Designing a minibinder against a Rhizobium phosphopantetheine-binding protein

The starting design is a 78-residue minibinder that lays two helices against its target, a phosphopantetheine-binding protein from Rhizobium.

Target sequence: PEGEAYARRSYEAPQGEVEQALAAIWTELLGLEQVSRHDHFFELGGHSLLAMRLLSRLKDEIVFSIELSTIFKNPTLSDLARELIIIFLSKNINQRKTPSVDLVSEE

Starting binder: SLEEEIRRLRRRLEEMQEVMKKMREEYIRVKRALEADPGDERLARKEERLFRELERYVVRYIRVRKRLEAVEAELAAN

Backbone model:
Amino acid sequence: PEGEAYARRSYEAPQGEVEQALAAIWTELLGLEQVSRHDHFFELGGHSLLAMRLLSRLKDEIVFSIELSTIFKNPTLSDLARELIIIFLSKNINQRKTPSVDLVSEE
Amino acid sequence: SLEEEIRRLRRRLEEMQEVMKKMREEYIRVKRALEADPGDERLARKEERLFRELERYVVRYIRVRKRLEAVEAELAAN
């Protein structure tokens, strides 16, 4: 029964720019035409090599890297997108508390 | 000048970081309240609304940061 797992979940389109961007990457990597925000990366045929390629694509697009474990801990599209935002904030709020340091420059 | 643009963008990013900090603090407070009372539909809707606002702001921040990186690269090439 090919549709048994998918018959239990309604399709819902990605919501918000981060889910939409992530969905574009997932469809490319997994060879799909579309993904629901509730779809699970590994249930759609993802595996460790594809997860590493996802990391590479994310690093290129959002200018920070995440750990592979993040994908395994947050494998649905919506959960991963949400976690990416949380991680981004953690890295960018704490790093940017100091004032600009270009007070004296000889360059 | 490129230097003036860089200073403006850096100042804007600092201001946006303070806004994101306050938005994140509010989001965390609501998320914790929802975890303590998971059936509260008003809290669930508020959590979702705050997260969407935060997401939109983060996307905007990334756009400004990419602009700064482009201007910095242009200055370094000269």

The binder's first helix follows the target helix carrying R82, L89 and I93. Its second helix meets the same target helix at R82, I85, F88 and L89, and also reaches the target's G16 to V18 segment. All structures and binding outcomes here are computed, not measured. Below, residues belong to the binder unless assigned to the target, and each variant is built on the current lead, initially the starting design.

What do M20→V, F51→D and K66→F do? M20 rests on target L89 and F51 on target R82 and I85, while K66 touches target V63 and hydrogen-bonds to the target's E61 backbone.

Result: The set is predicted to be very harmful, and the binder cannot be placed reliably. Putting a charge against nonpolar target I85 is one plausible cause.

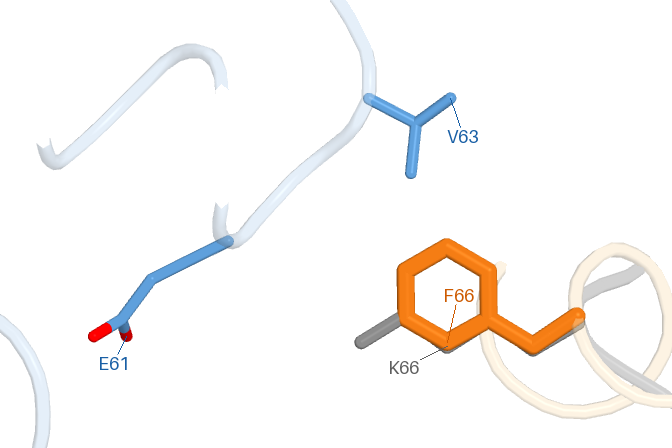
K66→F overlaid on the starting pose near target E61 and V63, with the old side chain gray, the new one orange and target residues blue. In every panel, a dashed line is a polar contact in that particular model; the discussion ignores those that don't recur across predictions.

How do Q17→D, Y27→D and K31→I fare? Q17 hydrogen-bonds to the target's N92 backbone and touches target R96, Y27 hydrogen-bonds to target R82, and K31 has no consistent partner.

Result: They are predicted to be harmless but bring no gain, so the current lead stays. D17 and Y61 hydrogen-bond to target N92, D27 and I31 only graze target R82, and R24 leaves target I93. Gains and losses may cancel.

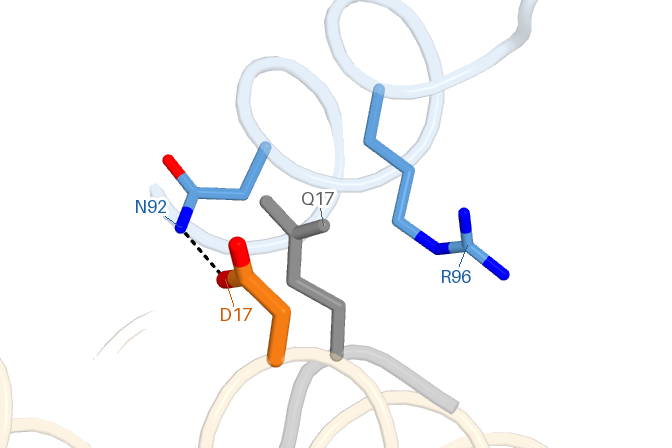
Q17→D with target N92 and R96.

What follows from R24→L, E47→L and E55→D? R24 lies on target L89 and I93, and E47 forms a salt bridge with target R82. E55 touches target G16, V18 and I85 and hydrogen-bonds to the V18 backbone.

Result: This variant is predicted to be harmful and is dropped. L24 keeps the same partners and D55 bonds to the backbone of target E17 and V18, but L47 disengages and V58 loses target I85. The missing salt bridge is a likely cost.

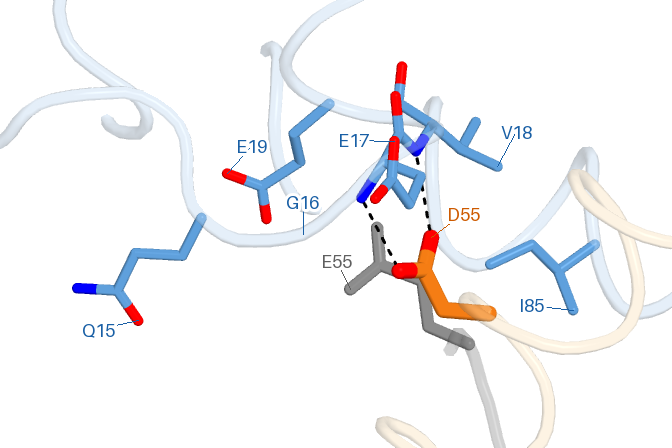
E55→D with target G16, E17, V18 and I85.

What about E14→K, E47→Y, F51→I and E69→I? E14 is clear of the target, E47 pairs with target R82, F51 covers target R82 and I85, and E69 brushes target V63.

Result: The combination is predicted to be very harmful. I69 settles on target V63, but Y47 only skims target R82, I51 misses target I85, and Y27 trades its bond to target R82 for contact with target I86. A looser hold around that arginine probably contributes.

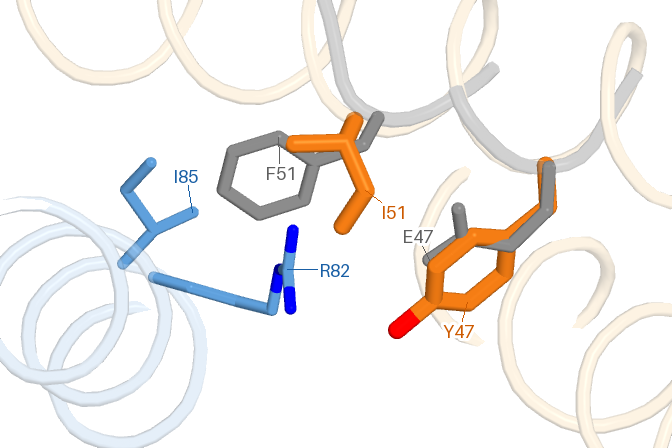
F51→I and E47→Y with target R82 and I85.

How does the design take R52→L, E55→K and I62→T? R52 bonds to the target's Q15 backbone and pairs with target E19, E55 bonds to the target's V18 backbone, and I62 leans on target F88.

Result: These replacements are predicted to be very harmful, leaving no dependable model of the complex. Lysine cannot accept a backbone hydrogen bond as glutamate can, which may combine with the other changes to unseat the second helix.

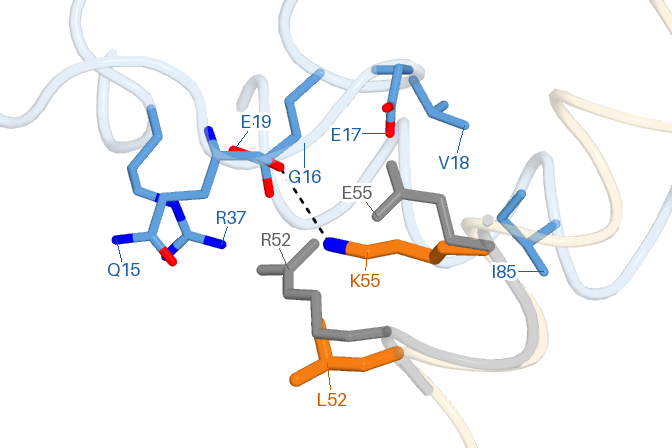
E55→K and R52→L with target Q15, V18 and E19.

What happens with Q17→R, Y27→W and Y61→F? Q17 meets target N92 and R96, Y27 hydrogen-bonds to target R82, and Y61 sits against target F88.

Result: Together they are predicted to be helpful, and this variant becomes the current lead. R17 keeps the bond to the target's N92 backbone and lies along target I93, W27 rests on target I86, and F61 stays on target F88. Better coverage of nonpolar surface may explain the gain, though no single replacement can be credited.

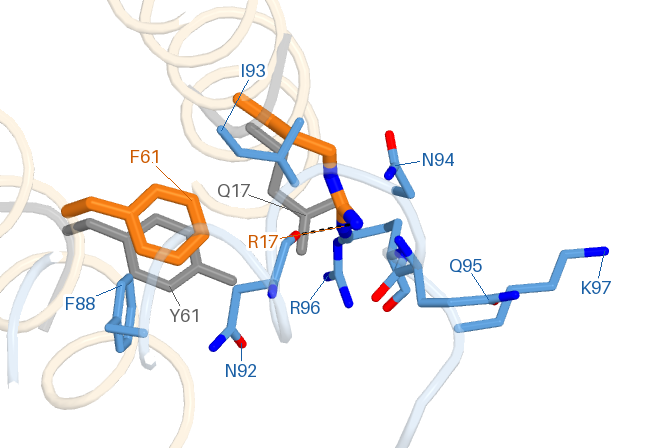
Q17→R and Y61→F with target F88, N92 and I93.

What comes of E47→K, L54→F and V59→I? E47 pairs with target R82, L54 touches target L89, and V59 touches target E17.

Result: The effect is predicted to be very harmful. F54 keeps target L89 and I59 adds target V18, but K47 finds no partner, W27 leaves target I86, and R65 loses its bond to target N92. K66 exchanges its backbone bond to target E61 for a salt bridge. Reversing the charge beside target R82 is a likely culprit.

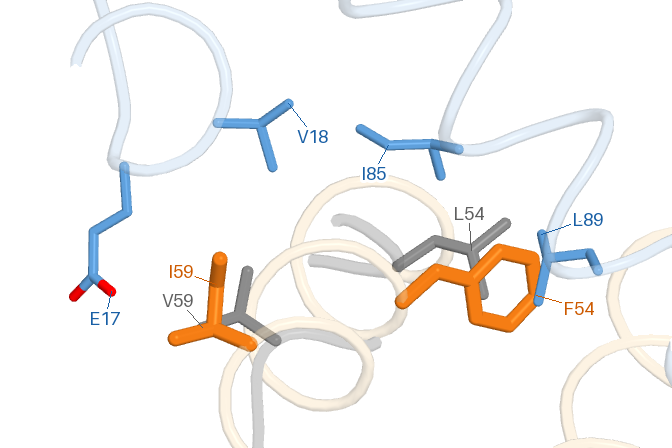
V59→I and L54→F with target E17, V18 and L89.

How do R10→D, E47→F and R65→Y compare? R10 has no regular partner and E47 pairs with target R82. R65 touches target F88 and hydrogen-bonds to target N92 and the target's I62 backbone.

Result: This set too is predicted to be very harmful. D10 and F47 do not engage, Y65 shifts to target V63, and E55 gains contact with target G16. These contacts seem a poor exchange for the salt bridge and hydrogen bonds.

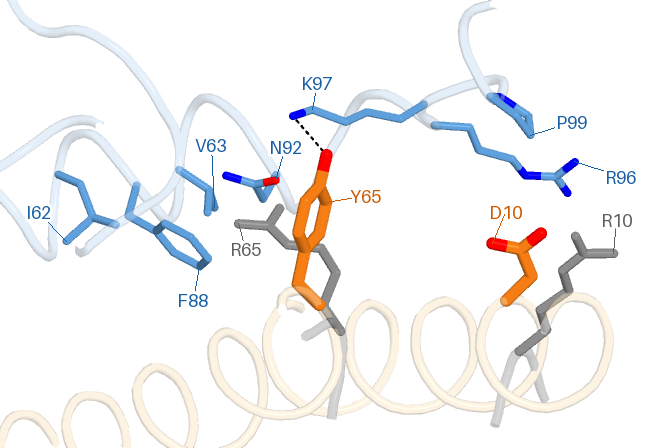
R65→Y and R10→D with target I62, V63, F88 and N92.

What do F51→M, L54→M, E55→D and R65→Q bring? F51 covers target R82 and I85, L54 meets target L89, E55 meets target V18 and I85, and R65 reaches target I62, F88 and N92.

Result: The variant is predicted to be helpful, and all four replacements enter the current lead. M51 adds target I86, M54 keeps target L89, and D55 bonds to the backbone of target E17 and V18. V58 moves from target L89 to target V18. Meanwhile Q65 makes only glancing contact, R63 loses a salt bridge to target E17, and K31 nears the like charge of target R82.

Flexible methionines may fit the surface better, and aspartate is well suited to accepting hydrogen bonds from backbone NH groups at the start of a helix. E55→D also appears in an earlier harmful variant, so it does not ensure a gain.

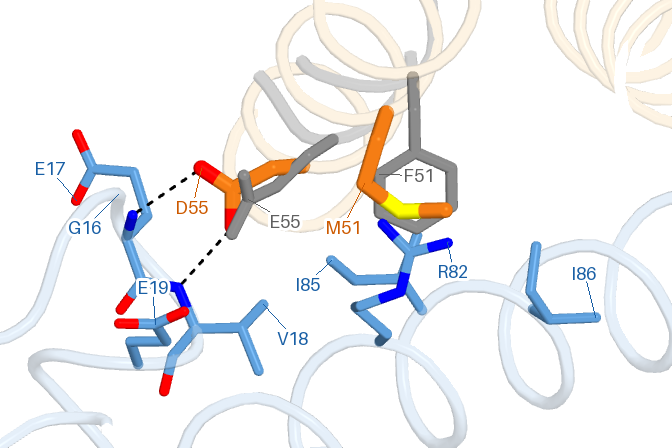
E55→D and F51→M with target E17, V18, R82, I85 and I86.

What is the effect of R17→K, W27→Y, F61→L and E69→Q? R17 bonds to the target's N92 backbone, W27 rests on target I86, F61 spans target F88 and N92, and E69 is unengaged.

Result: They are predicted to be very harmful. K17 loses the backbone bond, L61 keeps only target F88, and V58 leaves target V18. Y27 retains target I86, and Q69 brushes target V63. Reduced contact around target N92 may be responsible.

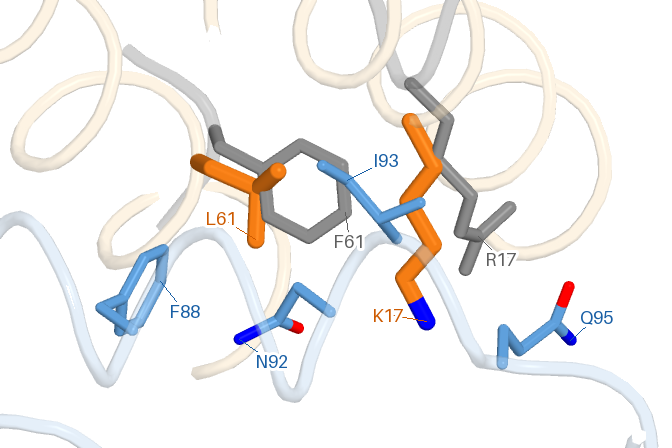
R17→K and F61→L with target F88, N92 and Q95.

How about R17→I, R52→M, D55→N and L68→M? R17 bonds to the target backbone at N92, and D55 does so at E17 and V18. Neither R52 nor L68 has a lasting contact in the current lead.

Result: The change is predicted to be harmful. I17 merely grazes target N92 and I93, N55 keeps the bond to target V18 alone, and both methionines stay unengaged. V58 slips from target V18 to target L89. The lost backbone bonds are the likeliest explanation.

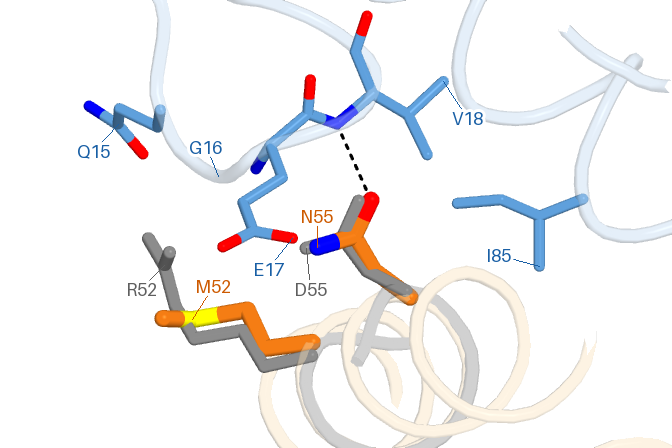
D55→N and R52→M with target G16, E17, V18 and I85.

Where do R17→Y, I62→M and L68→Y take the design? R17 holds target N92, binder I62 touches target I62 and F88, and L68 lies outside the interface.

Result: This combination is predicted to be very harmful. Y17 lies on target I93 without the backbone bond, M62 keeps the same partners, Y68 stays clear, and V58 loses target V18. The missing bond may matter, although the contacts do not fully explain so large a drop.

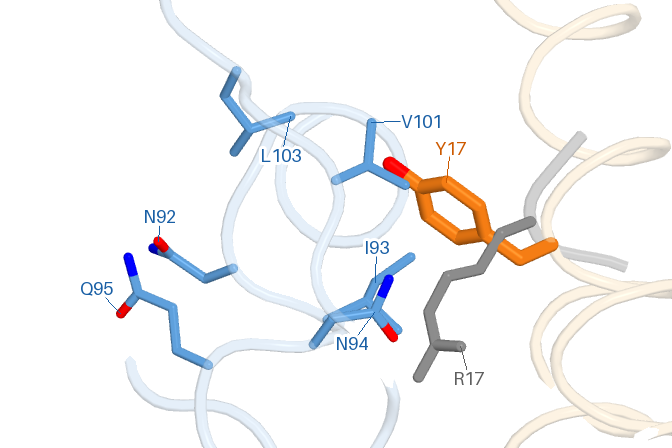
R17→Y with target N92 and I93.

What do L13→M, E18→P, R24→L and W27→Y change? L13 and E18 have no regular target partners. R24 lies across target L89 and I93 and hydrogen-bonds to target S90, and W27 covers target I86.

Result: The set is predicted to be harmless, about level with the current lead, which is kept. M13 and P18 stay unengaged, L24 touches target L89 and S90, and Y27 keeps target I86, while several other contacts shift. Preserved nonpolar contact may suffice here. Proline usually disrupts helices, yet no net penalty shows.

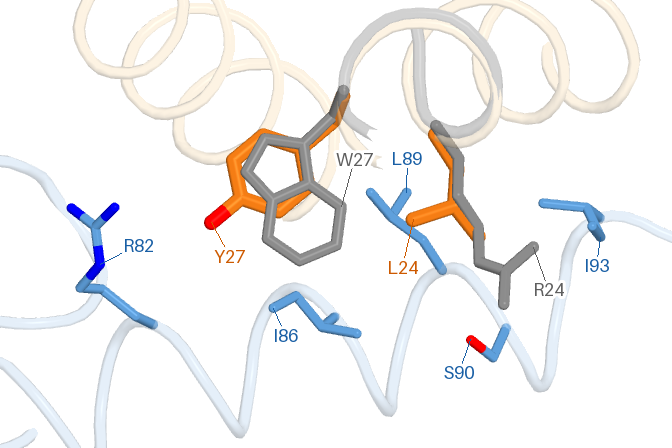
R24→L and W27→Y with target I86, L89, S90 and I93.

How do K21→R, V58→L and E72→Q turn out? K21 touches target I93, V58 sits among target V18, I85 and F88, and E72 is unengaged.

Result: They are predicted to be harmful, although all three positions keep the same contacts or lack of them. The contacts give no explanation, but leucine may be too bulky for the space valine fills.

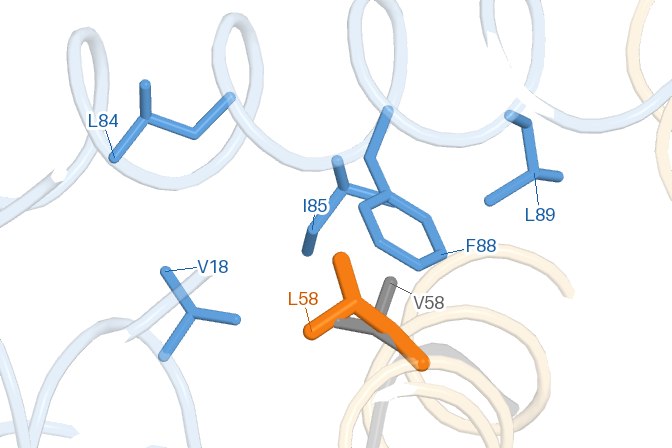
V58→L with target V18, I85 and F88.

What happens with M51→D, R52→S, D55→M and V59→K? M51 covers target R82, I85 and I86, R52 is unengaged, D55 bonds to the backbone of target E17 and V18, and V59 touches target E17.

Result: The variant is predicted to be very harmful, and no trustworthy binding arrangement emerges. It puts a charge at a largely nonpolar contact and a nonpolar side chain at a hydrogen-bonding site, probably a mismatch in both places.

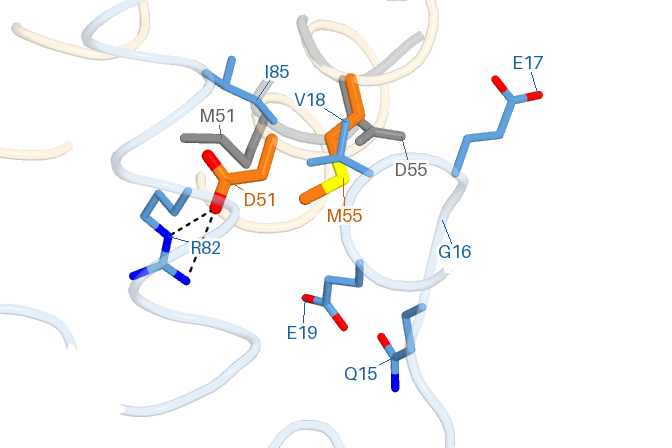
D55→M and M51→D with target E17, V18, R82 and I85.

What follows from R24→E, M54→A and E69→R? R24 meets target L89, S90 and I93, M54 rests on target L89, and E69 has no consistent partner.

Result: These replacements are predicted to be very harmful. E24 keeps its neighbors but loses the bond to target S90, A54 still touches target L89, and M51 leaves target I86. New contacts, including R69 and Q65 with target V63, do not compensate. Alanine may leave the center of the interface underfilled.

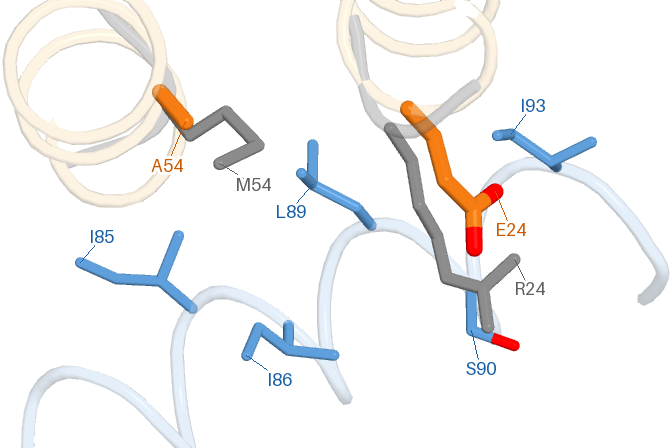
R24→E and M54→A with target I86, L89, S90 and I93.

The best design overall carries Q17→R, Y27→W, F51→M, L54→M, E55→D, Y61→F and R65→Q. It is predicted to be far better than the start, with a confidently modelled interface.

Final binder: SLEEEIRRLRRRLEEMREVMKKMREEWIRVKRALEADPGDERLARKEERLMREMDRYVVRFIRVQKRLEAVEAELAAN

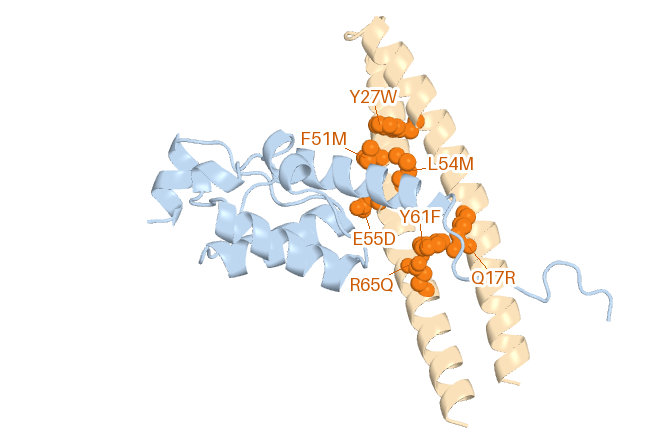
The final complex, with the target pale blue, the binder pale orange and side chains that differ from the start as orange spheres.

Because every variant combines replacements, the preferences at single positions are inferences. The predictions favor a nonpolar face over target I85, I86, F88 and L89: methionines at binder positions 20, 51 and 54, a compact valine at 58, an aromatic ring at 61 and isoleucine at 62. K21, R24 and W27 extend that face, with some latitude at 24 and 27.

Around it, the predictions favor polar anchors: E47 paired with target R82, D55 accepting hydrogen bonds from the backbone of target E17 and V18, and R17 reaching the backbone of target N92. They disfavor removing the acid at 47 or 55, placing aspartate at 51, and exchanging R17 for lysine, isoleucine or tyrosine. More tentatively, they argue against glutamate at 24, alanine or phenylalanine at 54, and extra bulk at 58.